Substitutions in a minibinder directed at a BfiI DNA-binding domain-containing protein

A surface that mixes aliphatic side chains, charged groups and exposed backbone poses a chemical problem: a binder must cover the nonpolar atoms without stranding the polar ones away from water or a partner. The target here, the metal-independent restriction enzyme BfiI DNA-binding domain-containing protein from Gammaproteobacteria, presented such a surface.

Target sequence: MYNQQLSTLIVSLVDTDTNRIMANPGEDAGKGSQYIWLSKDTLDFFPPLDQKNDREKVAEYTLINLNYVDLNEIREERVTYEADNNMDVRLGTGRLRYRKIAQPGDLACITRTGVKEYQLRIIQQGSASYDLLKAKATTSIGHKGKKFGFLDNETFFQII

Starting 90-residue minibinder: MDFSGLSKAERKKKRKELKAIYEREQRELNRRMDKLLAAYAAHKKANGGKPLAPEKHETFMRMGASLAATAYRYSDLIEELEEMEEADEQ

The two are predicted to dock like this:
């Protein structure tokens, strides 16, 4: 059985994931929270939601250590479940704002390396590994054309 | 996808039947994809982690692109069925 704890989530990015990444400072497009939108089907890939915001009685998010591999930075980020809205999962990726490293059609590869330890890589269209990794992102996330899939870490690291 | 002439009940039944077919095909394509990627990874490992010869790399890329295109077509067909279901529920 494929163990999701030792796997990489591969997700295709769309406009709403990348508008702030591609924006310039001062543009309206760069305002708001930067996150990657995910399916609720990815909740088991992340740690249990054990944190509450100030206004909720139930746990709504968890914290992970996210290694932005492309930036050589590690930050604590939230994984939030929006149960009352679109029932989506949001991975905070604020360090990507303005960095222009991801545009629509690129892949985000989110690798779980420990209980709360994750790595983030952007795989750009045209890169050597793009077509092979995109081939695993076949499960639809809603009606927006966004897709995701999982790959074991050993295979993933041989491909990149 | 053309459901013209079908009642609401007939459309629901047809959507369920087609979705089951598309999901089965998608599972088979994903299984083939897993085998292809495992083979690619095994060749890379046997080559000491170094890039494969360009011709061999291109062969894997072409095979992967073909499987991906087919898998994406089934994903799109499933999305169409889900959109039709939402429309019928309105």
């Amino acid at each position: 059985m494929y163990n999701q704890q030792l796997s990489t989530l591969i997700v295709s990015l769309v406009d709403t994931d990348t508008n702030r990444i591609m924006a310039n400072p001062g543009e309206d497009a760069g305002k708001g929270s930067q996150y990657i939108w995910l399916s609720k089907d990815t909740l088991d890939f992340f740690p249990p939601l054990d944190q509450k915001n100030d206004r909720e009685k139930v746990a709504e998010y968890t914290l992970i250590n996210l290694n932005y591999v492309d930036l050589n930075e590690i930050r604590e980020e939230r994984v939030t479940y929006e149960a009352d809205n679109n029932m989506d999962v949001r991975l905070g990726t604020g360090r990507l704002r303005y960095r222009k490293i991801a545009q629509p059609g690129d892949l985000a590869c989110i690798t779980r390396t420990g209980v709360k330890e994750y790595q983030l890589r952007i795989i750009q269209q045209g890169s050597a590994s793009y077509d092979l990794l995109k081939a695993k992102a076949t499960t639809s996330i809603g009606h927006k054309g966004k897709k995701f899939g999982f790959l074991d870490n050993e295979t993933f690291f041989q491909i990149i | 996808m053309d459901f013209s002439g079908l009642s609401k009940a007939e459309r629901k039944k047809k959507r369920k039947e087609l979705k089951a077919i598309y999901e089965r095909e998608q599972r088979e394509l994903n299984r083939r994809m897993d085998k292809l990627l495992a083979a690619y990874a095994a060749h890379k490992k046997a080559n000491g982690g170094k890039p494969l010869a360009p011709e061999k790399h291109e062969t894997f890329m072409r095979m992967g692109a073909s499987l991906a295109a087919t898998a994406y077509r089934y994903s799109d067909l499933i999305e169409e069925l889900e959109e039709m279901e939402e429309a019928d529920e309105q």

All structures and effects on binding were computational judgements drawn from a predicted interface, and none was measured.

Two binder helices faced the site, which included the target's nonpolar Leu132, Ala135, Leu151 and Ile159, its charged Lys136 and Lys147, and a strand running from Thr138 to Ser140. Each step made substitutions in the parent sequence, meaning the best binder up to that point, and was judged against it.

1. Leu37Asn was predicted to make a far weaker binder than the parent sequence. Leu37, on the first helix, had nestled against target Leu132, Lys136, Leu151 and Ile159, whereas the variant could not be placed reliably on the target. Asparagine is similar in shape to leucine, but its amide probably found no compensation for losing water in this largely nonpolar patch.

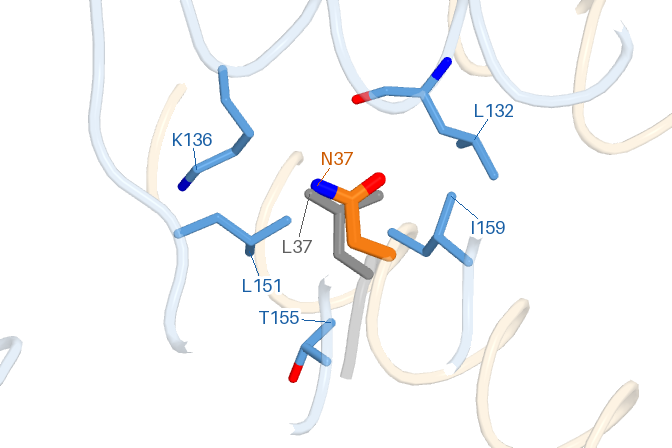
Leu37Asn among target Leu132, Lys136, Leu151 and Ile159, with the old side chain in gray, the new one in orange and target residues in blue. These views use one predicted model apiece and draw its polar contacts as dashes; a bond that most other predictions lack is treated as absent in the text.

2. Carrying Met61Thr, the design was expected to bind far more strongly, and it became the parent sequence. On the second helix, threonine lay against target Asp131 and Leu132, as methionine had. Binder His57 gained a hydrogen bond to the backbone of target Ala128, while binder Tyr72 stopped packing against target Ala137. The shorter side chain may have let this part of the helix settle more favorably.

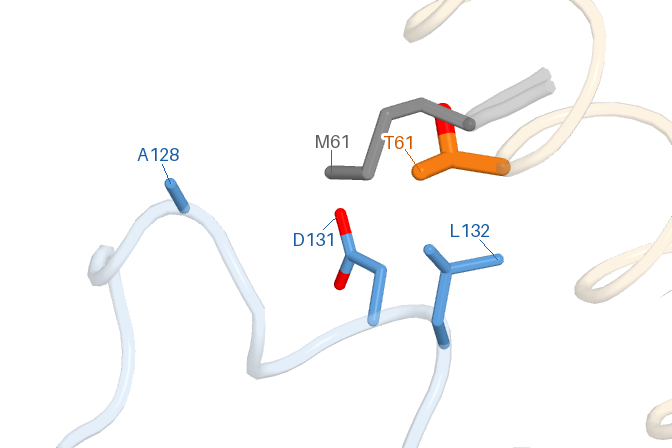
Met61Thr beside target Ala128, Asp131 and Leu132.

3. In silico, Lys44Leu lowered affinity for the target. Lys44, on the first helix, had donated a hydrogen bond to the backbone of target Gln158; leucine, with no side-chain donor, only grazed Gln158 and Ile159. Binder Ala41 also lost contact with target Thr155, and new packing between binder Phe60 and target Leu132 apparently did not compensate.

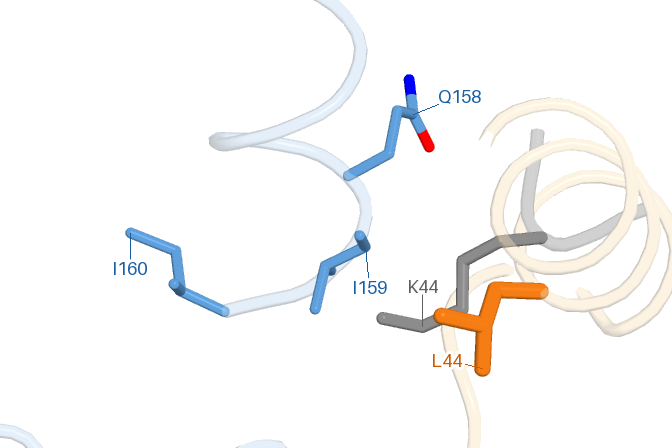
Lys44Leu near target Gln158, Ile159 and Ile160.

4. The predicted affinity conferred by His57Gln trailed that of the parent sequence. The hydrogen bond from this second-helix histidine to the backbone of target Ala128 gave way to glancing contact with Ala128 and Leu132. Binder Thr61 also slipped off target Leu132, although binder Ala65 and Tyr72 picked up target Asp131 and Ala137, respectively. Glutamine can donate hydrogen bonds too, so the ring's geometry may have mattered.

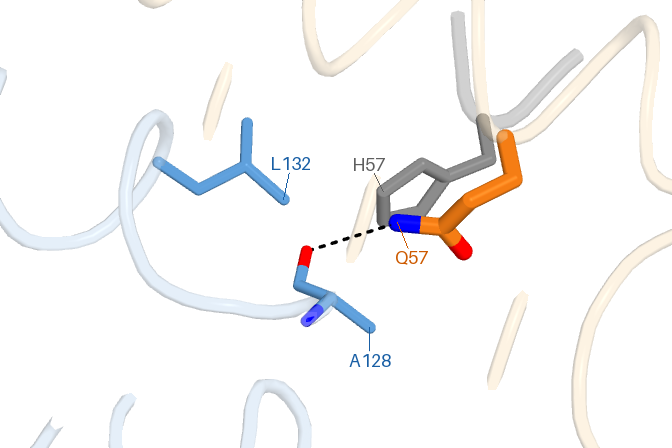
His57Gln with target Ala128 and Leu132.

5. The modelled complex bearing Lys44Ala + Glu79Asp + Glu83Lys was much looser than that of the parent sequence. Ala44 touched target Gln158 without the backbone hydrogen bond. On the second helix, Asp79 bonded to the backbone of target Gly145 in place of Ser140, and position 83 had no lasting contact before or after. Binder Tyr22 and Gln26 gained bonds to target Thr138 while binder Thr61 left target Leu132, suggesting a shifted fit that could not be assigned to one substitution.

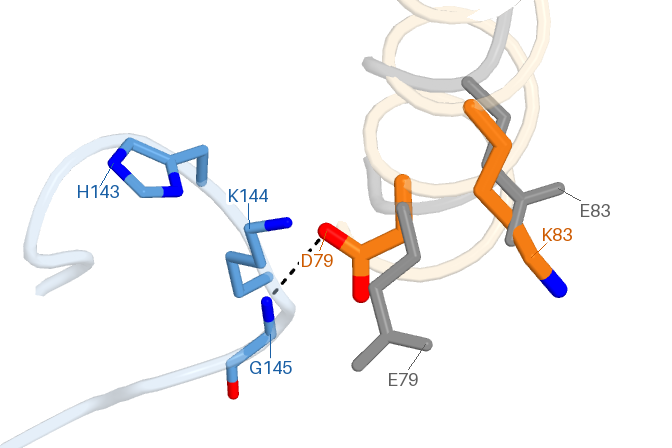
Glu79Asp + Glu83Lys near target His143, Lys144 and Gly145, with the old binder superposed on the new pose.

6. As a variant of the parent sequence, Asp34Glu was computed to be a weaker binder. Asp34, on the first helix, had formed a salt bridge with target Lys136, but glutamate merely brushed that lysine and target Tyr2. Since the charge was unchanged, the extra methylene probably carried the carboxylate out of position.

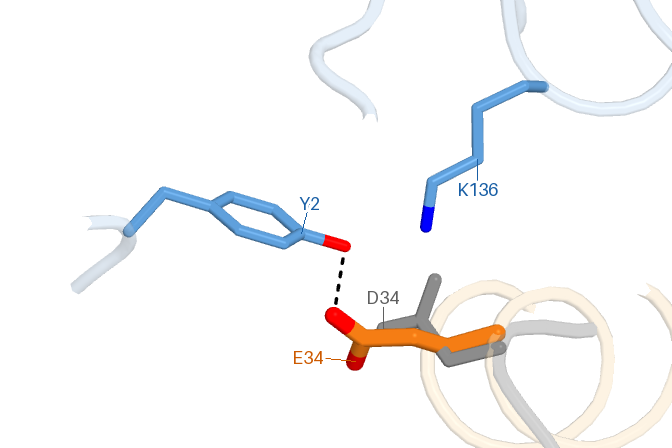
Asp34Glu with target Tyr2 and Lys136.

7. With Ala41Asp, the design was predicted to bind much more weakly. Ala41, on the first helix, had fitted against target Thr155 and Gln158, and no credible complex emerged for the variant. A carboxylate there may have been crowded, poorly hydrated or repelled by nearby target Glu154.

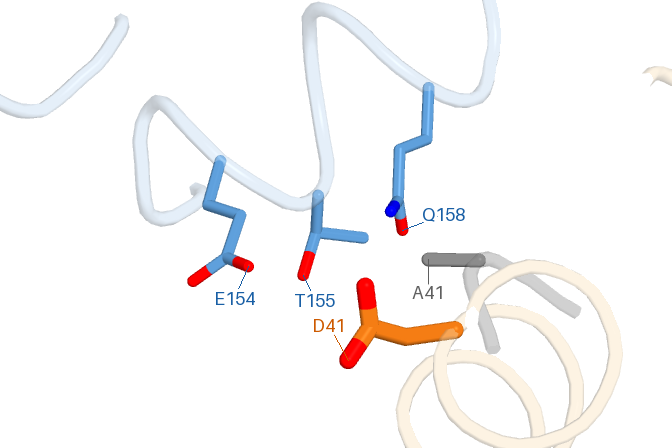
Ala41Asp beside target Glu154, Thr155 and Gln158.

8. In the calculations, Ala41Tyr + Lys45Arg + Tyr72Gln sharply lowered affinity, and the binding mode became uncertain. In the parent sequence, Lys45 had paired with target Glu154, while Tyr72, on the second helix, had bonded to the backbone of target Lys134 and Ala137 and covered Thr138 and Lys147. A ring replacing Ala41 could have crowded target Thr155 and Gln158, but the substitutions were not tested separately.

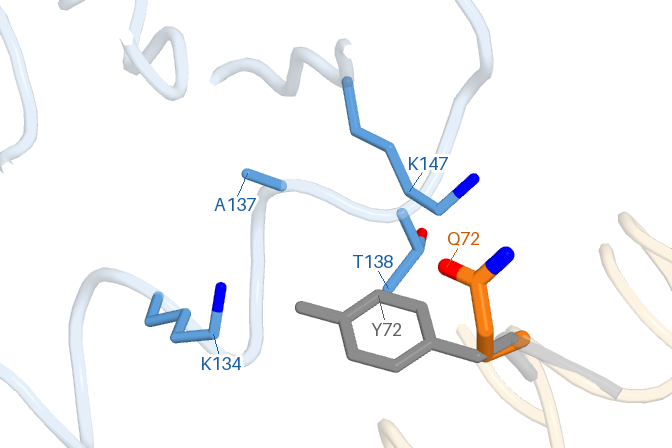
Tyr72Gln, overlaid on the earlier pose, with target Lys134, Ala137, Thr138 and Lys147.

9. The affinity computed for Leu37Lys fell far below that of the parent sequence. Leucine's contacts with target Leu132, Lys136, Leu151 and Ile159 again gave way to an unresolved complex. Lysine would bring a positive charge into a nonpolar patch already flanked by one. Together with step 1, this suggested that position 37 needed a hydrophobic side chain.

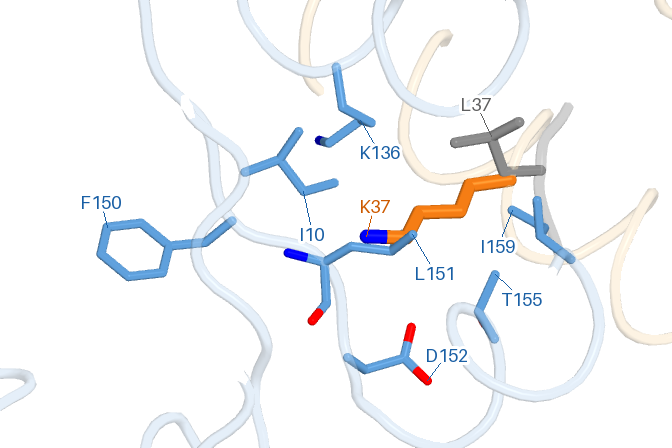
Leu37Lys, overlaid on the earlier pose, among target residues including Lys136, Leu151 and Ile159.

10. The complex bearing Ala68Gln was predicted to be about as tight as before, and the substitution was not kept. On the second helix, glutamine preserved alanine's contact with target Ala135 and reached Lys134, bonding to its backbone. Binder Tyr72 lost its own bond to that backbone, so one donor may simply have replaced another. A new bond from binder Lys44 to the backbone of target Ile159 brought no evident net gain.

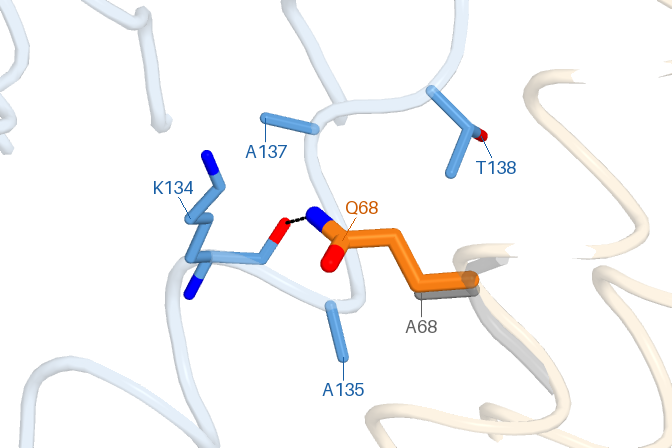
Ala68Gln with target Lys134, Ala135, Ala137 and Thr138.

11. The Ala38Leu + Thr61Tyr + Gly64Phe variant was modelled as a far weaker binder, with no dependable placement on the target. Ala38 and Gly64 had only skimmed target Thr155 and Ala135, respectively, and Thr61 had rested on target Asp131 and Leu132. Every replacement added bulk, which plausibly held the helices off the surface, although none was isolated.

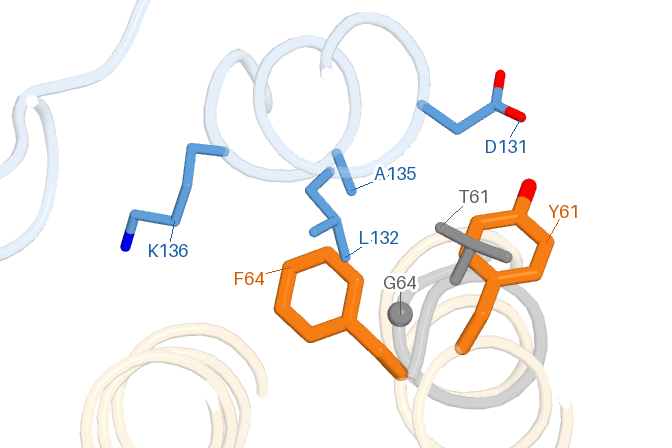
Thr61Tyr + Gly64Phe beside target Asp131, Leu132, Ala135 and Lys136.

12. Carrying Gly64Ala, the design was expected to bind much more strongly, and alanine joined Thr61 in the parent sequence. Glycine had lightly touched target Ala135; alanine lightly touched Leu132 as well, while binder Tyr72 lost its bond to the backbone of target Ala137. These contacts did not explain so large a gain. Alanine favors helices more than glycine does and may have steadied the second helix.

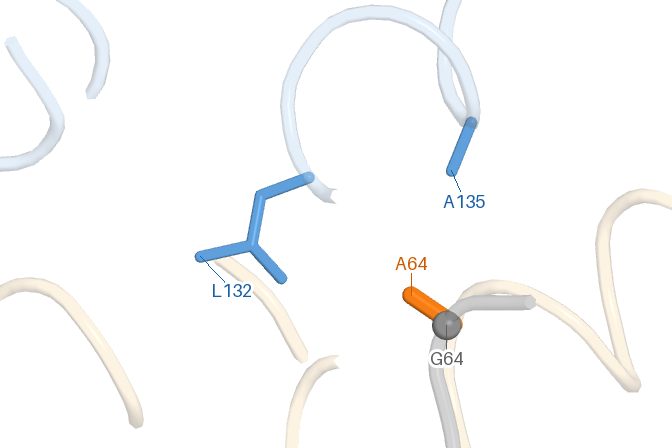
Gly64Ala near target Leu132 and Ala135.

13. In silico, Tyr40His reduced affinity. Tyr40, on the first helix, had spanned target Leu132 and Ile159, whereas the smaller, more polar histidine reached only Leu132. Binder Lys44 gained packing against target Gln158 and bonds to the backbone of Ile159 and Ile160, but the lost nonpolar coverage seemingly counted for more.

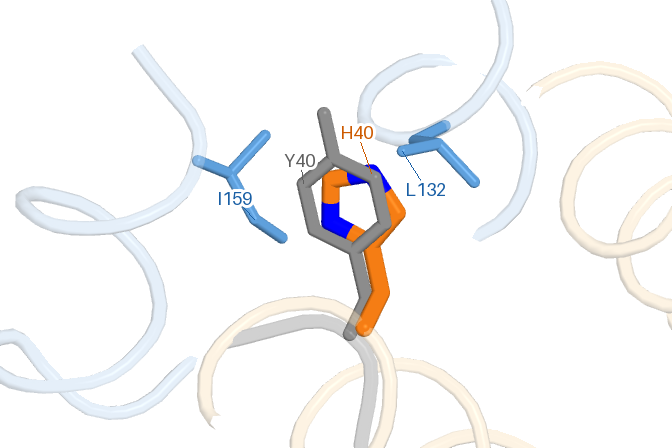
Tyr40His with target Leu132 and Ile159.

14. The predicted affinity conferred by Gln26His + Met33Val + Tyr72Leu exceeded that of the parent sequence, and all three were carried forward. On the first helix, Gln26 had scarcely reached target Thr138, but His26 bonded to both its backbone and its side chain and lay against Thr138 and Thr139. Val33 retained contact with target Ala135 and Lys136, as did Leu72 with target Thr138 and Lys147. Binder Ala64 now packed against target Leu132, and binder Glu79 formed a salt bridge with target Lys147. Histidine changed the contacts most visibly, but the gain belonged to the set.

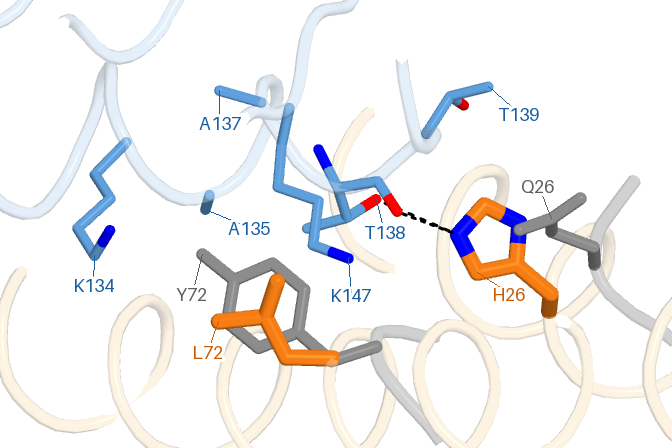
Gln26His + Tyr72Leu near target residues including Thr138, Thr139 and Lys147.

15. The complex bearing Arg32Glu was predicted to be far looser, and its arrangement could not be determined with confidence. Arg32, on the first helix, had made no persistent contact with the target, so the contacts offered no explanation. The charge reversal might have disturbed the binder's own fold or its overall electrostatics.

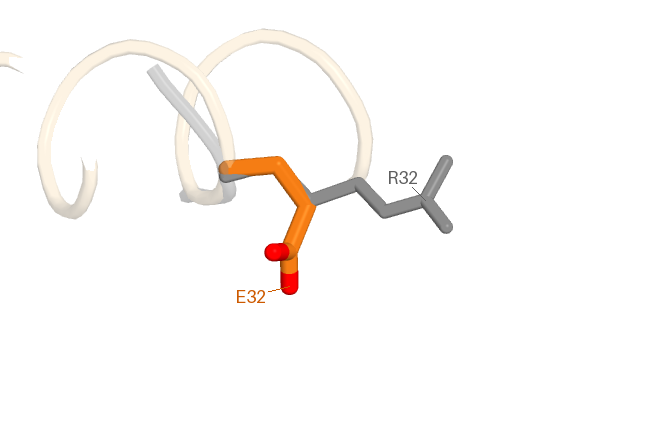
Arg32Glu, overlaid on the earlier pose, with no target residue close enough to draw.

16. As a variant of the parent sequence, Tyr40Ser + Lys44Arg + Leu72Ile was computed to bind far more weakly and yielded no trustworthy complex. Tyr40 had covered target Leu132 and Ile159, Lys44 had bonded to the backbone of target Gln158, and Leu72 had met target Thr138 and Lys147. A cost for removing the aromatic ring would agree with step 13, although the other substitutions may have contributed.

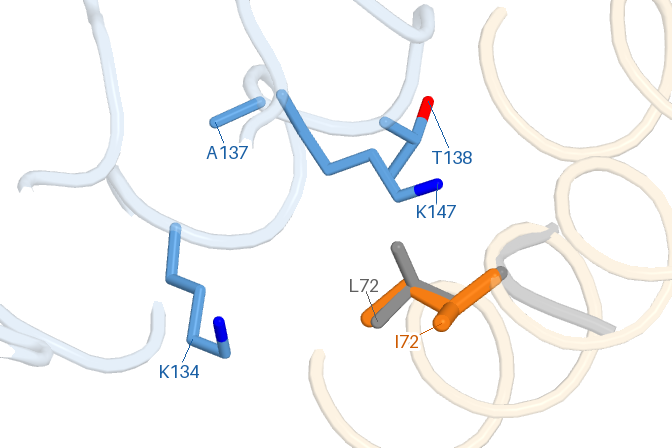
Leu72Ile, overlaid on the earlier pose, with target Lys134, Ala137, Thr138 and Lys147.

17. With Glu79Asp, the design was expected to bind about as well as the parent sequence, which was retained. Aspartate kept the hydrogen bond to target Ser140 and the salt bridge with Lys147, giving up only the packing against Ser140. This argued against Glu79Asp alone having caused the loss in step 5, though the parent sequence had since changed.

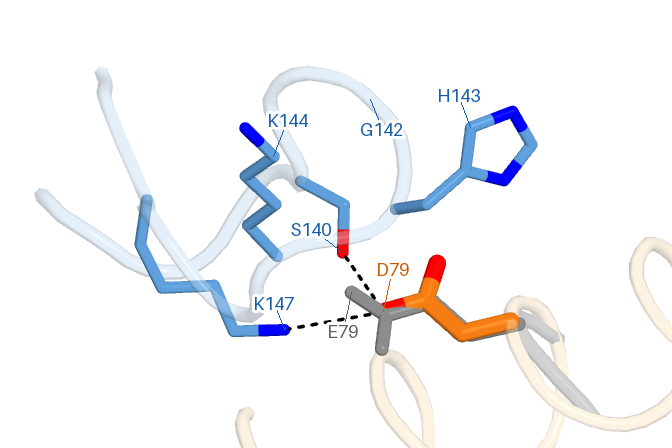
Glu79Asp near target Ser140, Gly142, His143, Lys144 and Lys147.

18. In the calculations, His57Phe + Thr61Leu + Ala68Val greatly lowered affinity. Phe57 leaned on target Leu132 and lacked histidine's bond to the backbone of target Ala128. Leu61 still met target Asp131 and Leu132, and Val68 still met target Ala135, but binder Ala64 lost its packing against Leu132. The missing bond and the added bulk along the second helix were plausible causes that could not be separated.

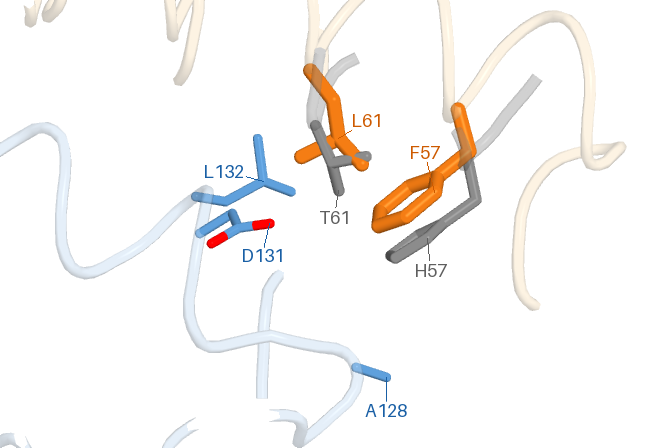
His57Phe + Thr61Leu beside target Ala128, Asp131 and Leu132.

The best design came from step 14 and carried Gln26His + Met33Val + Met61Thr + Gly64Ala + Tyr72Leu. It was predicted to bind far better than the starting design, through a confidently modelled interface.

Final sequence: MDFSGLSKAERKKKRKELKAIYEREHRELNRRVDKLLAAYAAHKKANGGKPLAPEKHETFTRMAASLAATALRYSDLIEELEEMEEADEQ

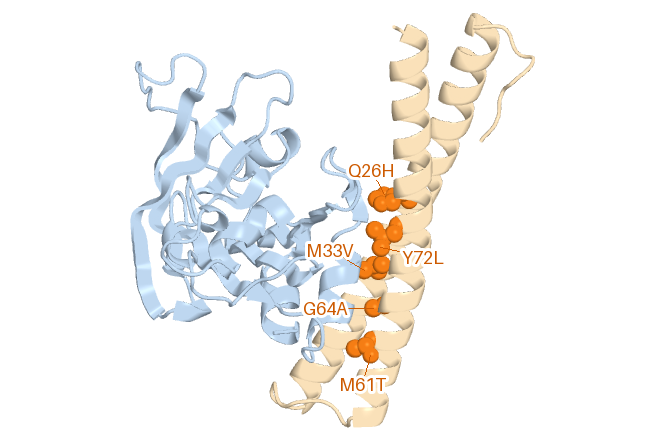
The whole final complex, with the target in pale blue, the binder in pale orange and the side chains that differ from the start as orange spheres.

Overall, the predictions favored a hydrophobic center, with binder Leu37 and Tyr40 covering target Leu132 and Ile159, and compact side chains nearby at binder Ala41, Thr61 and Ala64. Around it, they favored well-placed polar groups: binder Asp34 paired with target Lys136, and binder Lys44 and His57 bonded to the target backbone. Binder His26, Val33 and Leu72 were favored as a group along the target's stretch from Ala135 to Thr139. Binder position 68 accepted alanine or glutamine, and position 79 accepted either acid opposite target Lys147.

The predictions disfavored polar or charged residues at binder position 37, an acid at 41, a longer acid at 34, a smaller side chain at 40, loss of the backbone bonds from 44 or 57, and charge reversal at 32. Added bulk at 41, 61 and 64 also appeared unfavorable, although it was introduced only alongside other substitutions.